Student: A phenylalanine sits on a helix at this site, among leucines and close to a run of charged residues. It belongs to a Lachnospiraceae poly(A) polymerase, of which this may be one domain.

Target: MKINKITNAQEFFKVVDDCKGRVELLTGEGDRLNLKSKLCQFMSMTQIFSRADELHLEIVASEEEDLQKICKYLMKYEDM

Starting nanobody: QVQLQESGGGLVQAGGSLRLSCTTSGFTSSIRLLSWFRQAPGEEREFVGAIFVGLRSPYYADSVKGRFTISRDNAKNTFYLQMNSLKTEDTAVYYCAAVTNPYDFDPTKDDYDYWGQGTQVTVSS

In silico complex, binder last:
Amino acid sequence: MKINKITNAQEFFKVVDDCKGRVELLTGEGDRLNLKSKLCQFMSMTQIFSRADELHLEIVASEEEDLQKICKYLMKYEDM
Amino acid sequence: QVQLQESGGGLVQAGGSLRLSCTTSGFTSSIRLLSWFRQAPGEEREFVGAIFVGLRSPYYADSVKGRFTISRDNAKNTFYLQMNSLKTEDTAVYYCAAVTNPYDFDPTKDDYDYWGQGTQVTVSS
């Protein structure tokens, strides 16, 4: 699922933390990052997510229910 | 294989500035995370900052936030550490380190795949 912009990273990560399976970030350069990982805790995710379209970021979830939860959040509160 | 070479160290007065370079060679497209570490005599190695190539967003230790800036030059295969407002406490050997698969990587605790040889920075009062 491609994302354009996430303006409230703190609320988005609450949705991610409520997910049961893996939730992963794909970059336009082919990286795969675990959104629940320590690396994502160190990075300024607010700045990164504000540039999601420029960086060609995509979100992938291992569980379909988790992906639906994330998609519902983004459709309701963000510009997909 | 990837090789890392630091350069740009030297003697500088407190309050001054210095720019370190980490030149990468070999299979450089495999590098996904670059970090700077430093080690003073008798101390453990300390994380300074990191940059994730695909996110273009550097992260810094609290001790250097606002004073140090990490950047990269893809054409030269070089990563930089710009150090401003230097303090005597910044005196150390500075190392660059690289990771090829950062999926679950902890930049402050996990082992890096490649390390440079280090460059000495000495800040005099």
């Amino acid at each position: 699922m491609k994302i354009n912009k996430i303006t409230n990273a703190q609320e988005f990560f609450k949705v991610v933390d409520d997910c049961k399976g893996r939730v992963e970030l794909l970059t336009g350069e082919g990286d795969r990052l675990n959104l629940k990982s320590k690396l994502c805790q160190f990075m300024s995710m607010t700045q990164i997510f504000s540039r999601a379209d420029e960086l060609h970021l995509e979100i992938v979830a291992s569980e379909e229910e988790d992906l639906q939860k994330i998609c519902k959040y983004l459709m309701k509160y963000e510009d997909m | 294989q990837v090789q890392l070479q630091e350069s740009g160290g030297g003697l500088v007065q407190a309050g001054g500035s210095l720019r370190l370079s980490c030149t990468t060679s070999g299979f450089t497209s495999s590098i996904r995370l670059l970090s700077w570490f430093r080690q003073a005599p008798g101390e453990e190695r300390e994380f300074v900052g990191a940059i994730f190539v695909g996110l273009r967003s550097p992260y810094y230790a609290d001790s250097v936030k606002g004073r140090f800036t990490i950047s990269r030059d893809n054409a030269k295969n070089t990563f930089y550490l710009q150090m401003n407002s230097l303090k005597t406490e910044d005196t150390a050997v500075y190392y660059c380190a690289a990771v090829t698969n950062p999926y679950d990587f902890d930049p402050t605790k996990d082992d890096y795949d490649y390390w440079g040889q280090g460059t000495q920075v000495t800040v005099s009062s």

How do they meet?

Tutor: That residue is target F42, touched by binder Y59, P107 and T108. Binder CDR2 also meets target M43 and I48, while CDR3 lies against the target strand from R32 to N34. Numbering is sequential along each chain and follows no antibody scheme. All structures and binding effects here are computed, not measured.

Student: What does the binder replacement S57Y do?

Tutor: Predicted binding stays about level. This CDR2 position keeps target I48 and adds Q47, without evident benefit. The starting design remains the baseline.

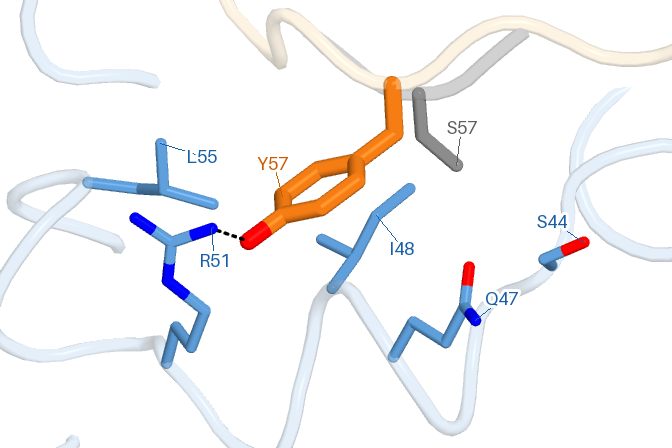
S57Y near target Q47 and I48, with the old side chain gray, the new one orange and target residues blue. The close-ups each come from a single predicted structure, whose polar contacts are dashed; the text counts only contacts that most of the models share.

Student: And F52H, also in CDR2?

Tutor: The modelled interaction gets much stronger, and this becomes the baseline. Both rings touch target D31 and L33, but histidine trades L39 for M43. Binder P102 shifts from target L33 to L39, and binder P107 gains target K38. A smaller, polar ring may better suit this border between acidic and greasy surfaces.

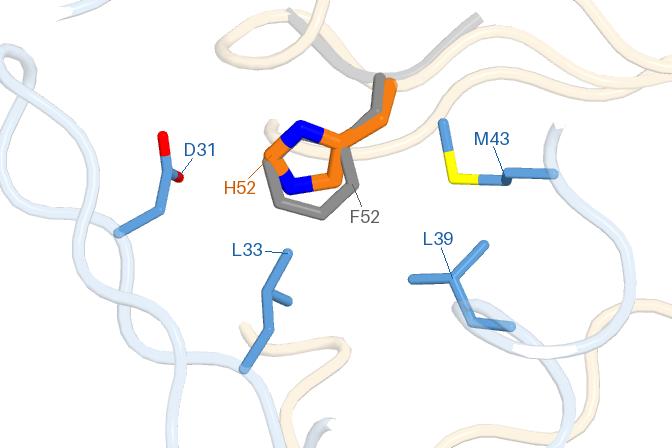
F52H among target D31, L33, L39 and M43.

Student: What about G54D in the same loop?

Tutor: It is predicted to weaken binding. Glycine only grazes the target, whereas aspartate hydrogen-bonds to target T27. However, it brings negative charge beside target E29 and D31, and binder R32 loses its salt bridge to E29. Repulsion probably outweighs the new bond.

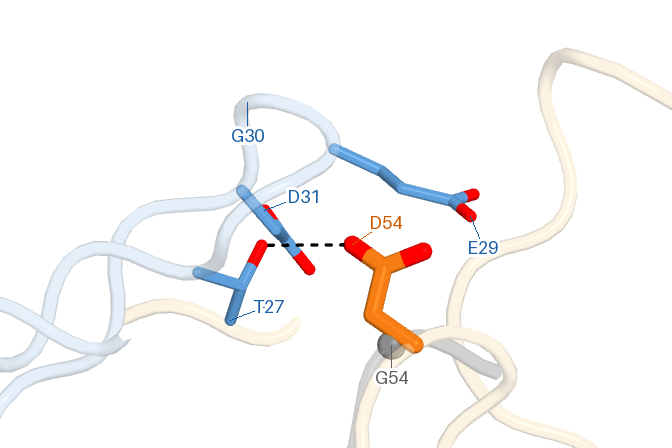
G54D beside target T27, E29 and D31.

Student: How does H52K fare?

Tutor: The modelled interaction gets weaker. Lysine keeps histidine's partners and adds a salt bridge to target D31, while binder L55 loses target L33. Perhaps a flexible chain fills this space less well than a compact ring.

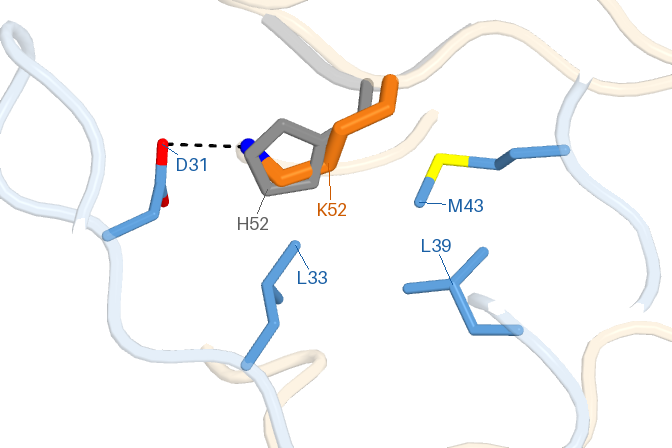
H52K with target D31, L33 and M43.

Student: And H52I?

Tutor: That is predicted to diminish binding sharply. No reliable bound arrangement emerges, so there are no new contacts to explain it. H52 stays.

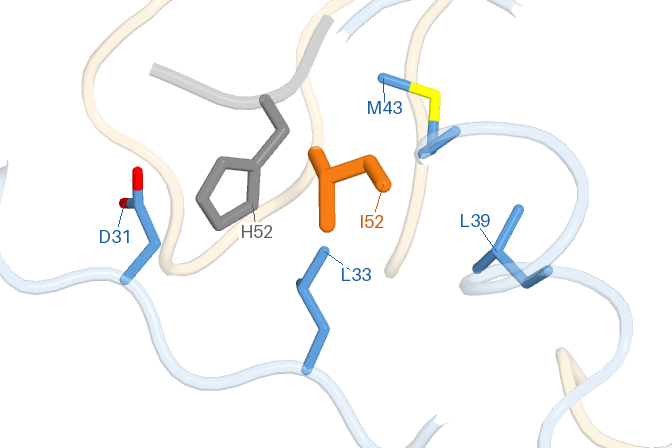
H52I near target D31, L33 and M43.

Student: What happens with S57T?

Tutor: Modelled binding hardly changes. Threonine keeps target I48, reaches Q47 and hydrogen-bonds to R51, and the backbone of binder P58 bonds to target S44. Extra contacts need not mean a gain, and the baseline keeps serine.

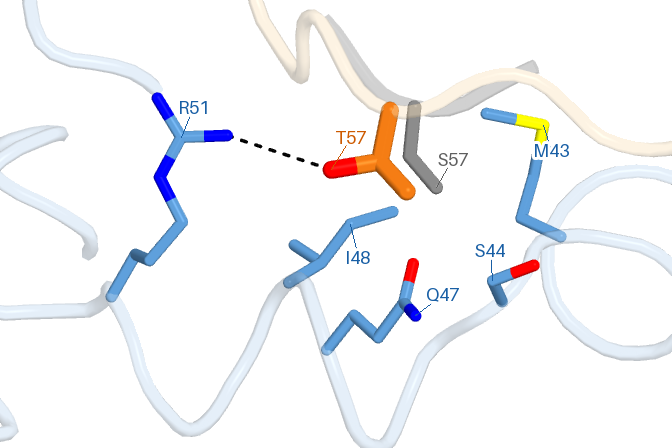
S57T beside target S44, Q47, I48 and R51.

Student: What does L55Q do in CDR2?

Tutor: It is predicted to weaken binding greatly. Leucine rests against target L33, M43 and I48, whereas the glutamine variant cannot be placed with confidence. A polar amide presumably suits that hydrophobic patch poorly.

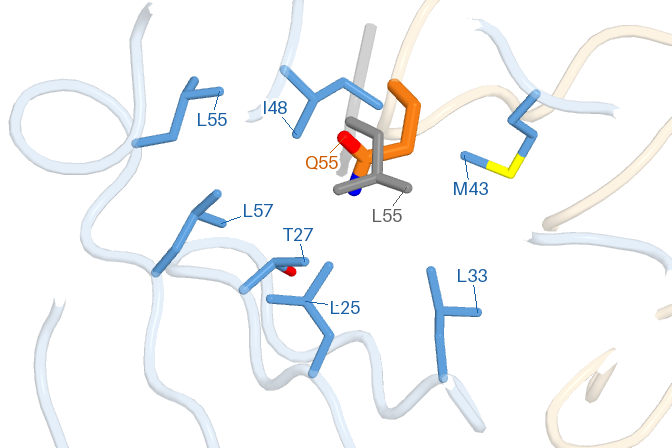
Binder L55Q among target L33, M43 and I48.

Student: And G54V?

Tutor: This replacement is predicted to boost binding, and it joins H52 in the baseline. Valine lies against target T27, E29 and D31, apparently filling space that glycine leaves open, without aspartate's charge. Binder S57 gains target M43 and a hydrogen bond to the S44 backbone. In exchange, binder H52 and L55 lose target L33, and binder R32 loses its bridge to target E29.

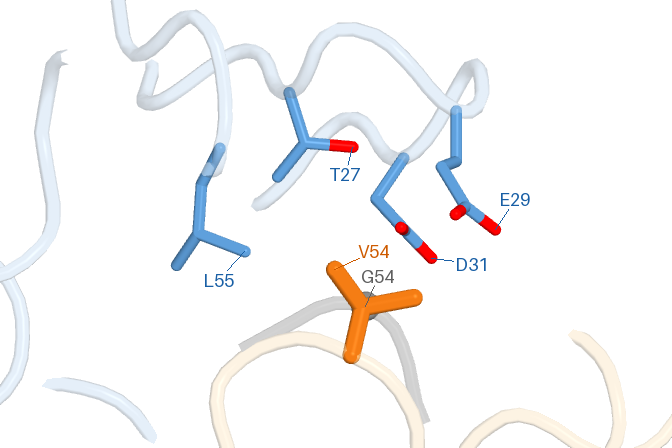
G54V beside target T27, E29 and D31.

Student: Turning to CDR3, what about F105Y?

Tutor: Predicted binding is essentially unchanged, so F105 stays. Either residue makes a backbone hydrogen bond to the backbone of target L39, which needs no side-chain hydroxyl.

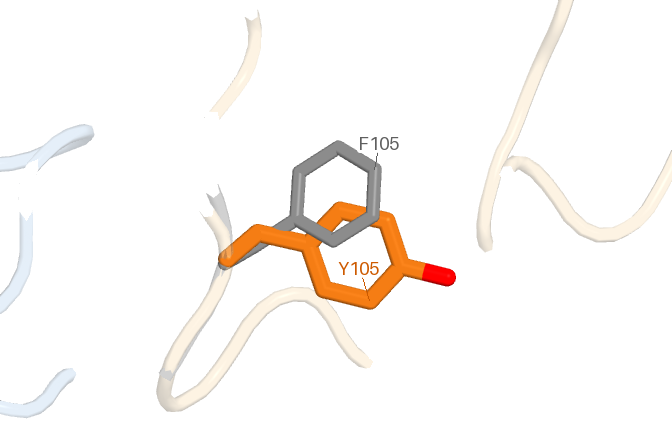
F105Y, with no target residue close enough to be drawn.

Student: What about binder L33I, in CDR1?

Tutor: The modelled interaction gets far weaker. Both isomers touch target L39, but among other shifts, binder H52 loses target D31 and binder P107 loses target K38. Branching nearer the backbone may disturb the neighbouring loops, though the contacts hardly explain so large a drop.

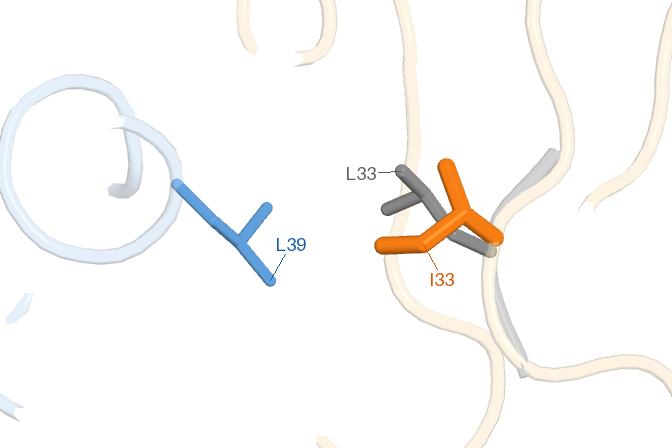
Binder L33I next to target L39.

Student: How does the round with Y103K go?

Tutor: It is predicted to diminish binding. This CDR3 tyrosine lies across target E24, R32, L33 and N34 and hydrogen-bonds to E24. Lysine keeps the backbone bond to N34 and forms a salt bridge with E24, but covers less surface and sits near positive target R22 and R32. Both drawbacks may contribute.

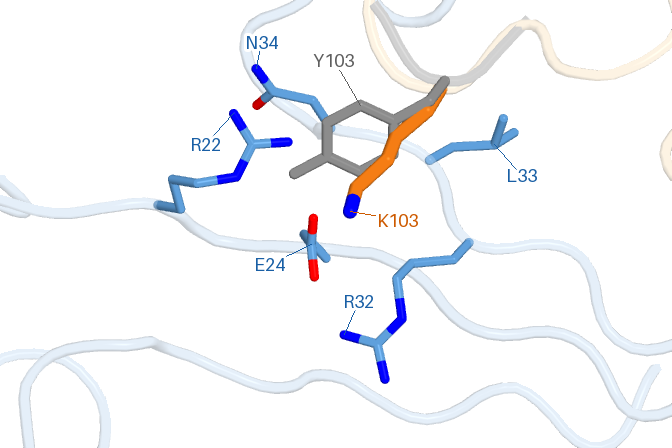
Y103K among target R22, E24, R32 and N34.

Student: And the uncharged Y103L?

Tutor: The modelled interaction gets weaker here too. Leucine retains target R32, L33 and the N34 backbone bond but loses E24, so charge repulsion cannot be the whole story at this position.

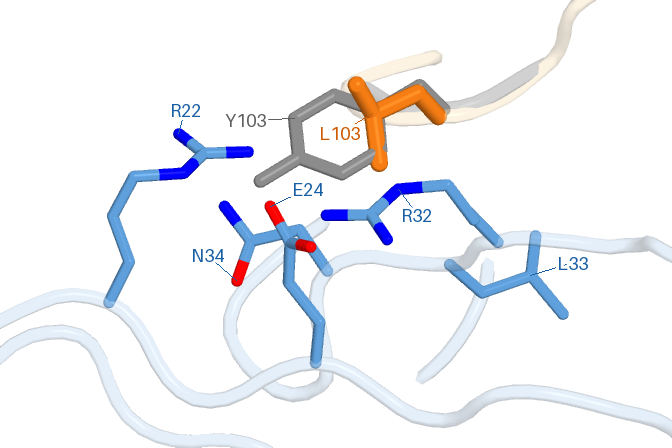
Y103L beside target E24, R32, L33 and N34.

Student: What does V99D do?

Tutor: It is predicted to weaken binding. Neither residue at this CDR3 position touches the target steadily, and binder R56 even gains a salt bridge to target E54. The contacts leave this result unexplained.

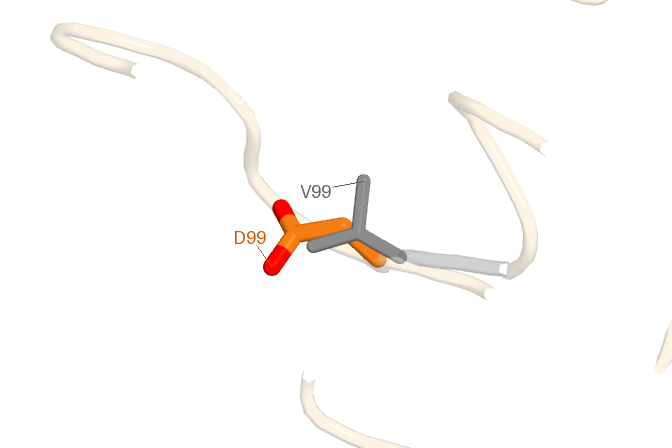
V99D, with no target residue near enough to show.

Student: What about S57T on the present baseline?

Tutor: Now the modelled interaction gets weaker. With V54 present, serine touches target M43 and bonds to the S44 backbone. Threonine touches S44 and I48 but gives up both of those interactions. That may be why a previously neutral replacement now carries a cost.

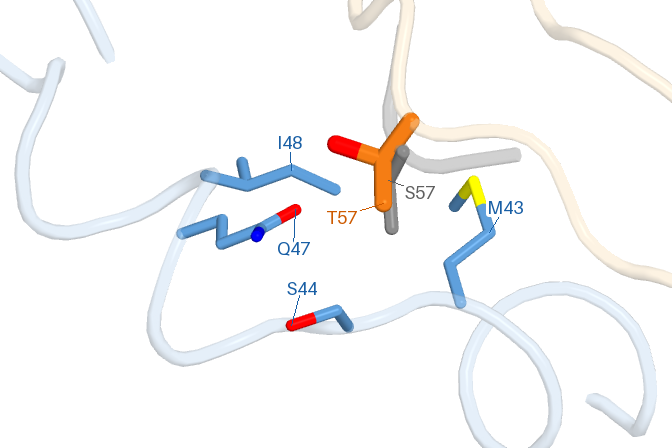
S57T near target M43, S44 and I48.

Student: And Y103I?

Tutor: Binding is predicted to weaken. Like leucine, isoleucine holds target R32, L33 and the N34 backbone bond, but it lacks tyrosine's reach to E24.

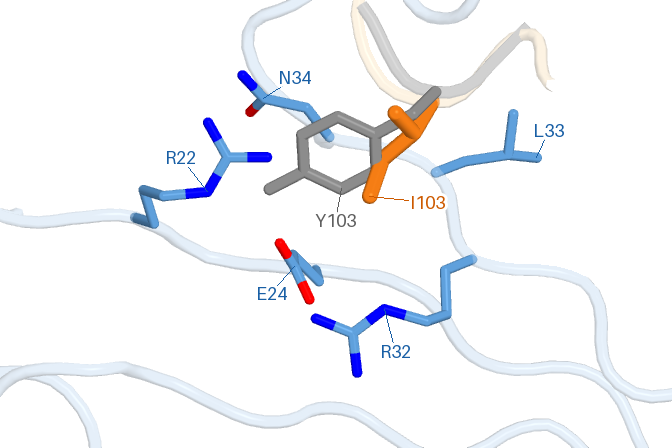
Y103I with target E24, R32, L33 and N34.

Student: What comes of P107I, in CDR3?

Tutor: The modelled interaction gets much weaker. Proline nestles against target K38, L39 and F42, while isoleucine keeps only F42. Binder F105 also loses its backbone bond to target L39, suggesting that proline holds the loop in shape.

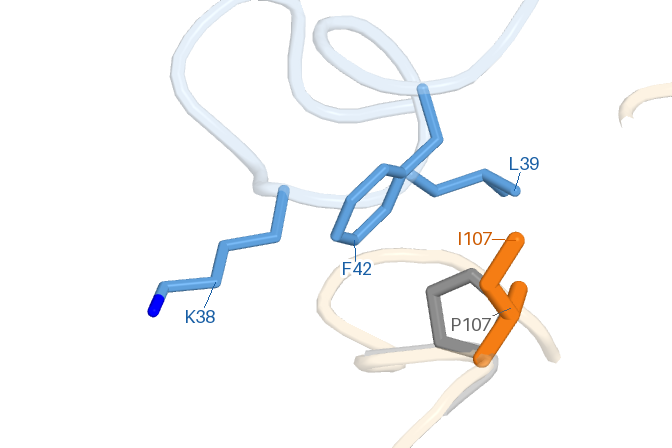
P107I beside target K38, L39 and F42.

Student: And P102R in that loop?

Tutor: It is predicted to diminish binding severely. Proline touches target L33 and L39, but arginine finds no steady partner. Neighbouring binder Y103 loses target E24 and its backbone bond to N34. A long, charged chain at this greasy spot probably pulls the loop out of position.

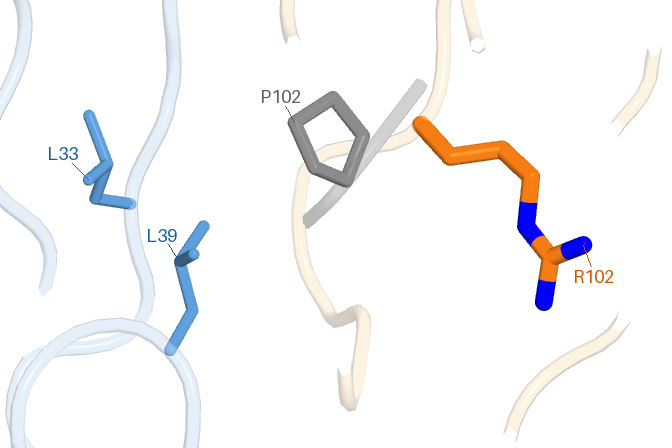
P102R near target L33 and L39.

Student: What does Y103V do?

Tutor: The modelled interaction gets weaker. Valine keeps only target R32 and the N34 backbone bond. As with the other replacements here, binder D104 gains a salt bridge to target R22, which apparently cannot make up for the tyrosine.

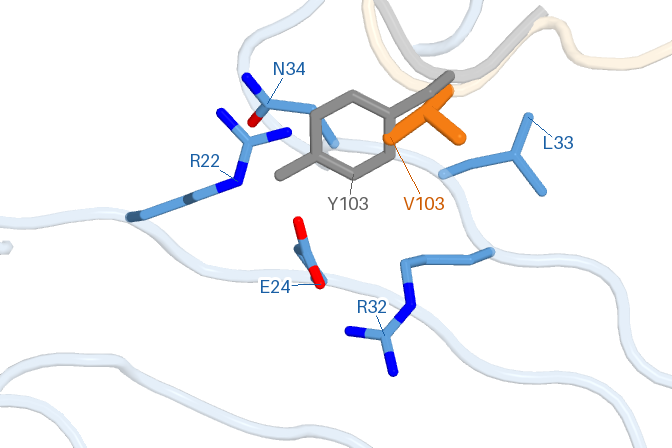
Y103V among target R22, E24, R32 and N34.

Student: Which design comes out best overall?

Tutor: F52H+G54V, which is predicted to bind far more strongly than the start, with moderate confidence in its modelled interface.

Final nanobody: QVQLQESGGGLVQAGGSLRLSCTTSGFTSSIRLLSWFRQAPGEEREFVGAIHVVLRSPYYADSVKGRFTISRDNAKNTFYLQMNSLKTEDTAVYYCAAVTNPYDFDPTKDDYDYWGQGTQVTVSS

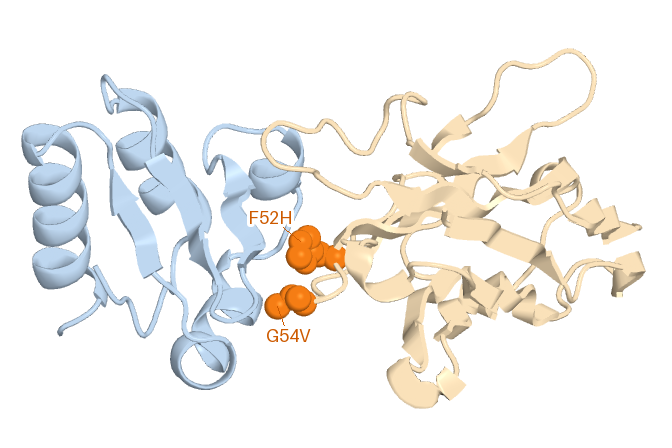
The whole final complex, with the target pale blue, the binder pale orange and the F52H+G54V side chains as orange spheres.

Student: So what does this target want from a binder?

Tutor: In CDR2, the predictions favor a compact polar ring at 52 beside target D31, and a small nonpolar side chain at 54 against target T27, E29 and D31. They favor hydrophobic leucine at 55 on target M43 and I48, with serine at 57 bonding to the target S44 backbone.

In CDR3, they favor prolines at 102 and 107 against target L33, L39 and F42, and tyrosine at 103 spanning target E24 and the strand through N34. In CDR1, leucine at 33 is preferred to isoleucine.

They disfavor negative charge at binder position 54, lysine or isoleucine at 52, a polar amide at 55, aspartate at 99, and giving up those prolines or that tyrosine. An added hydrogen bond or salt bridge does not by itself promise stronger predicted binding.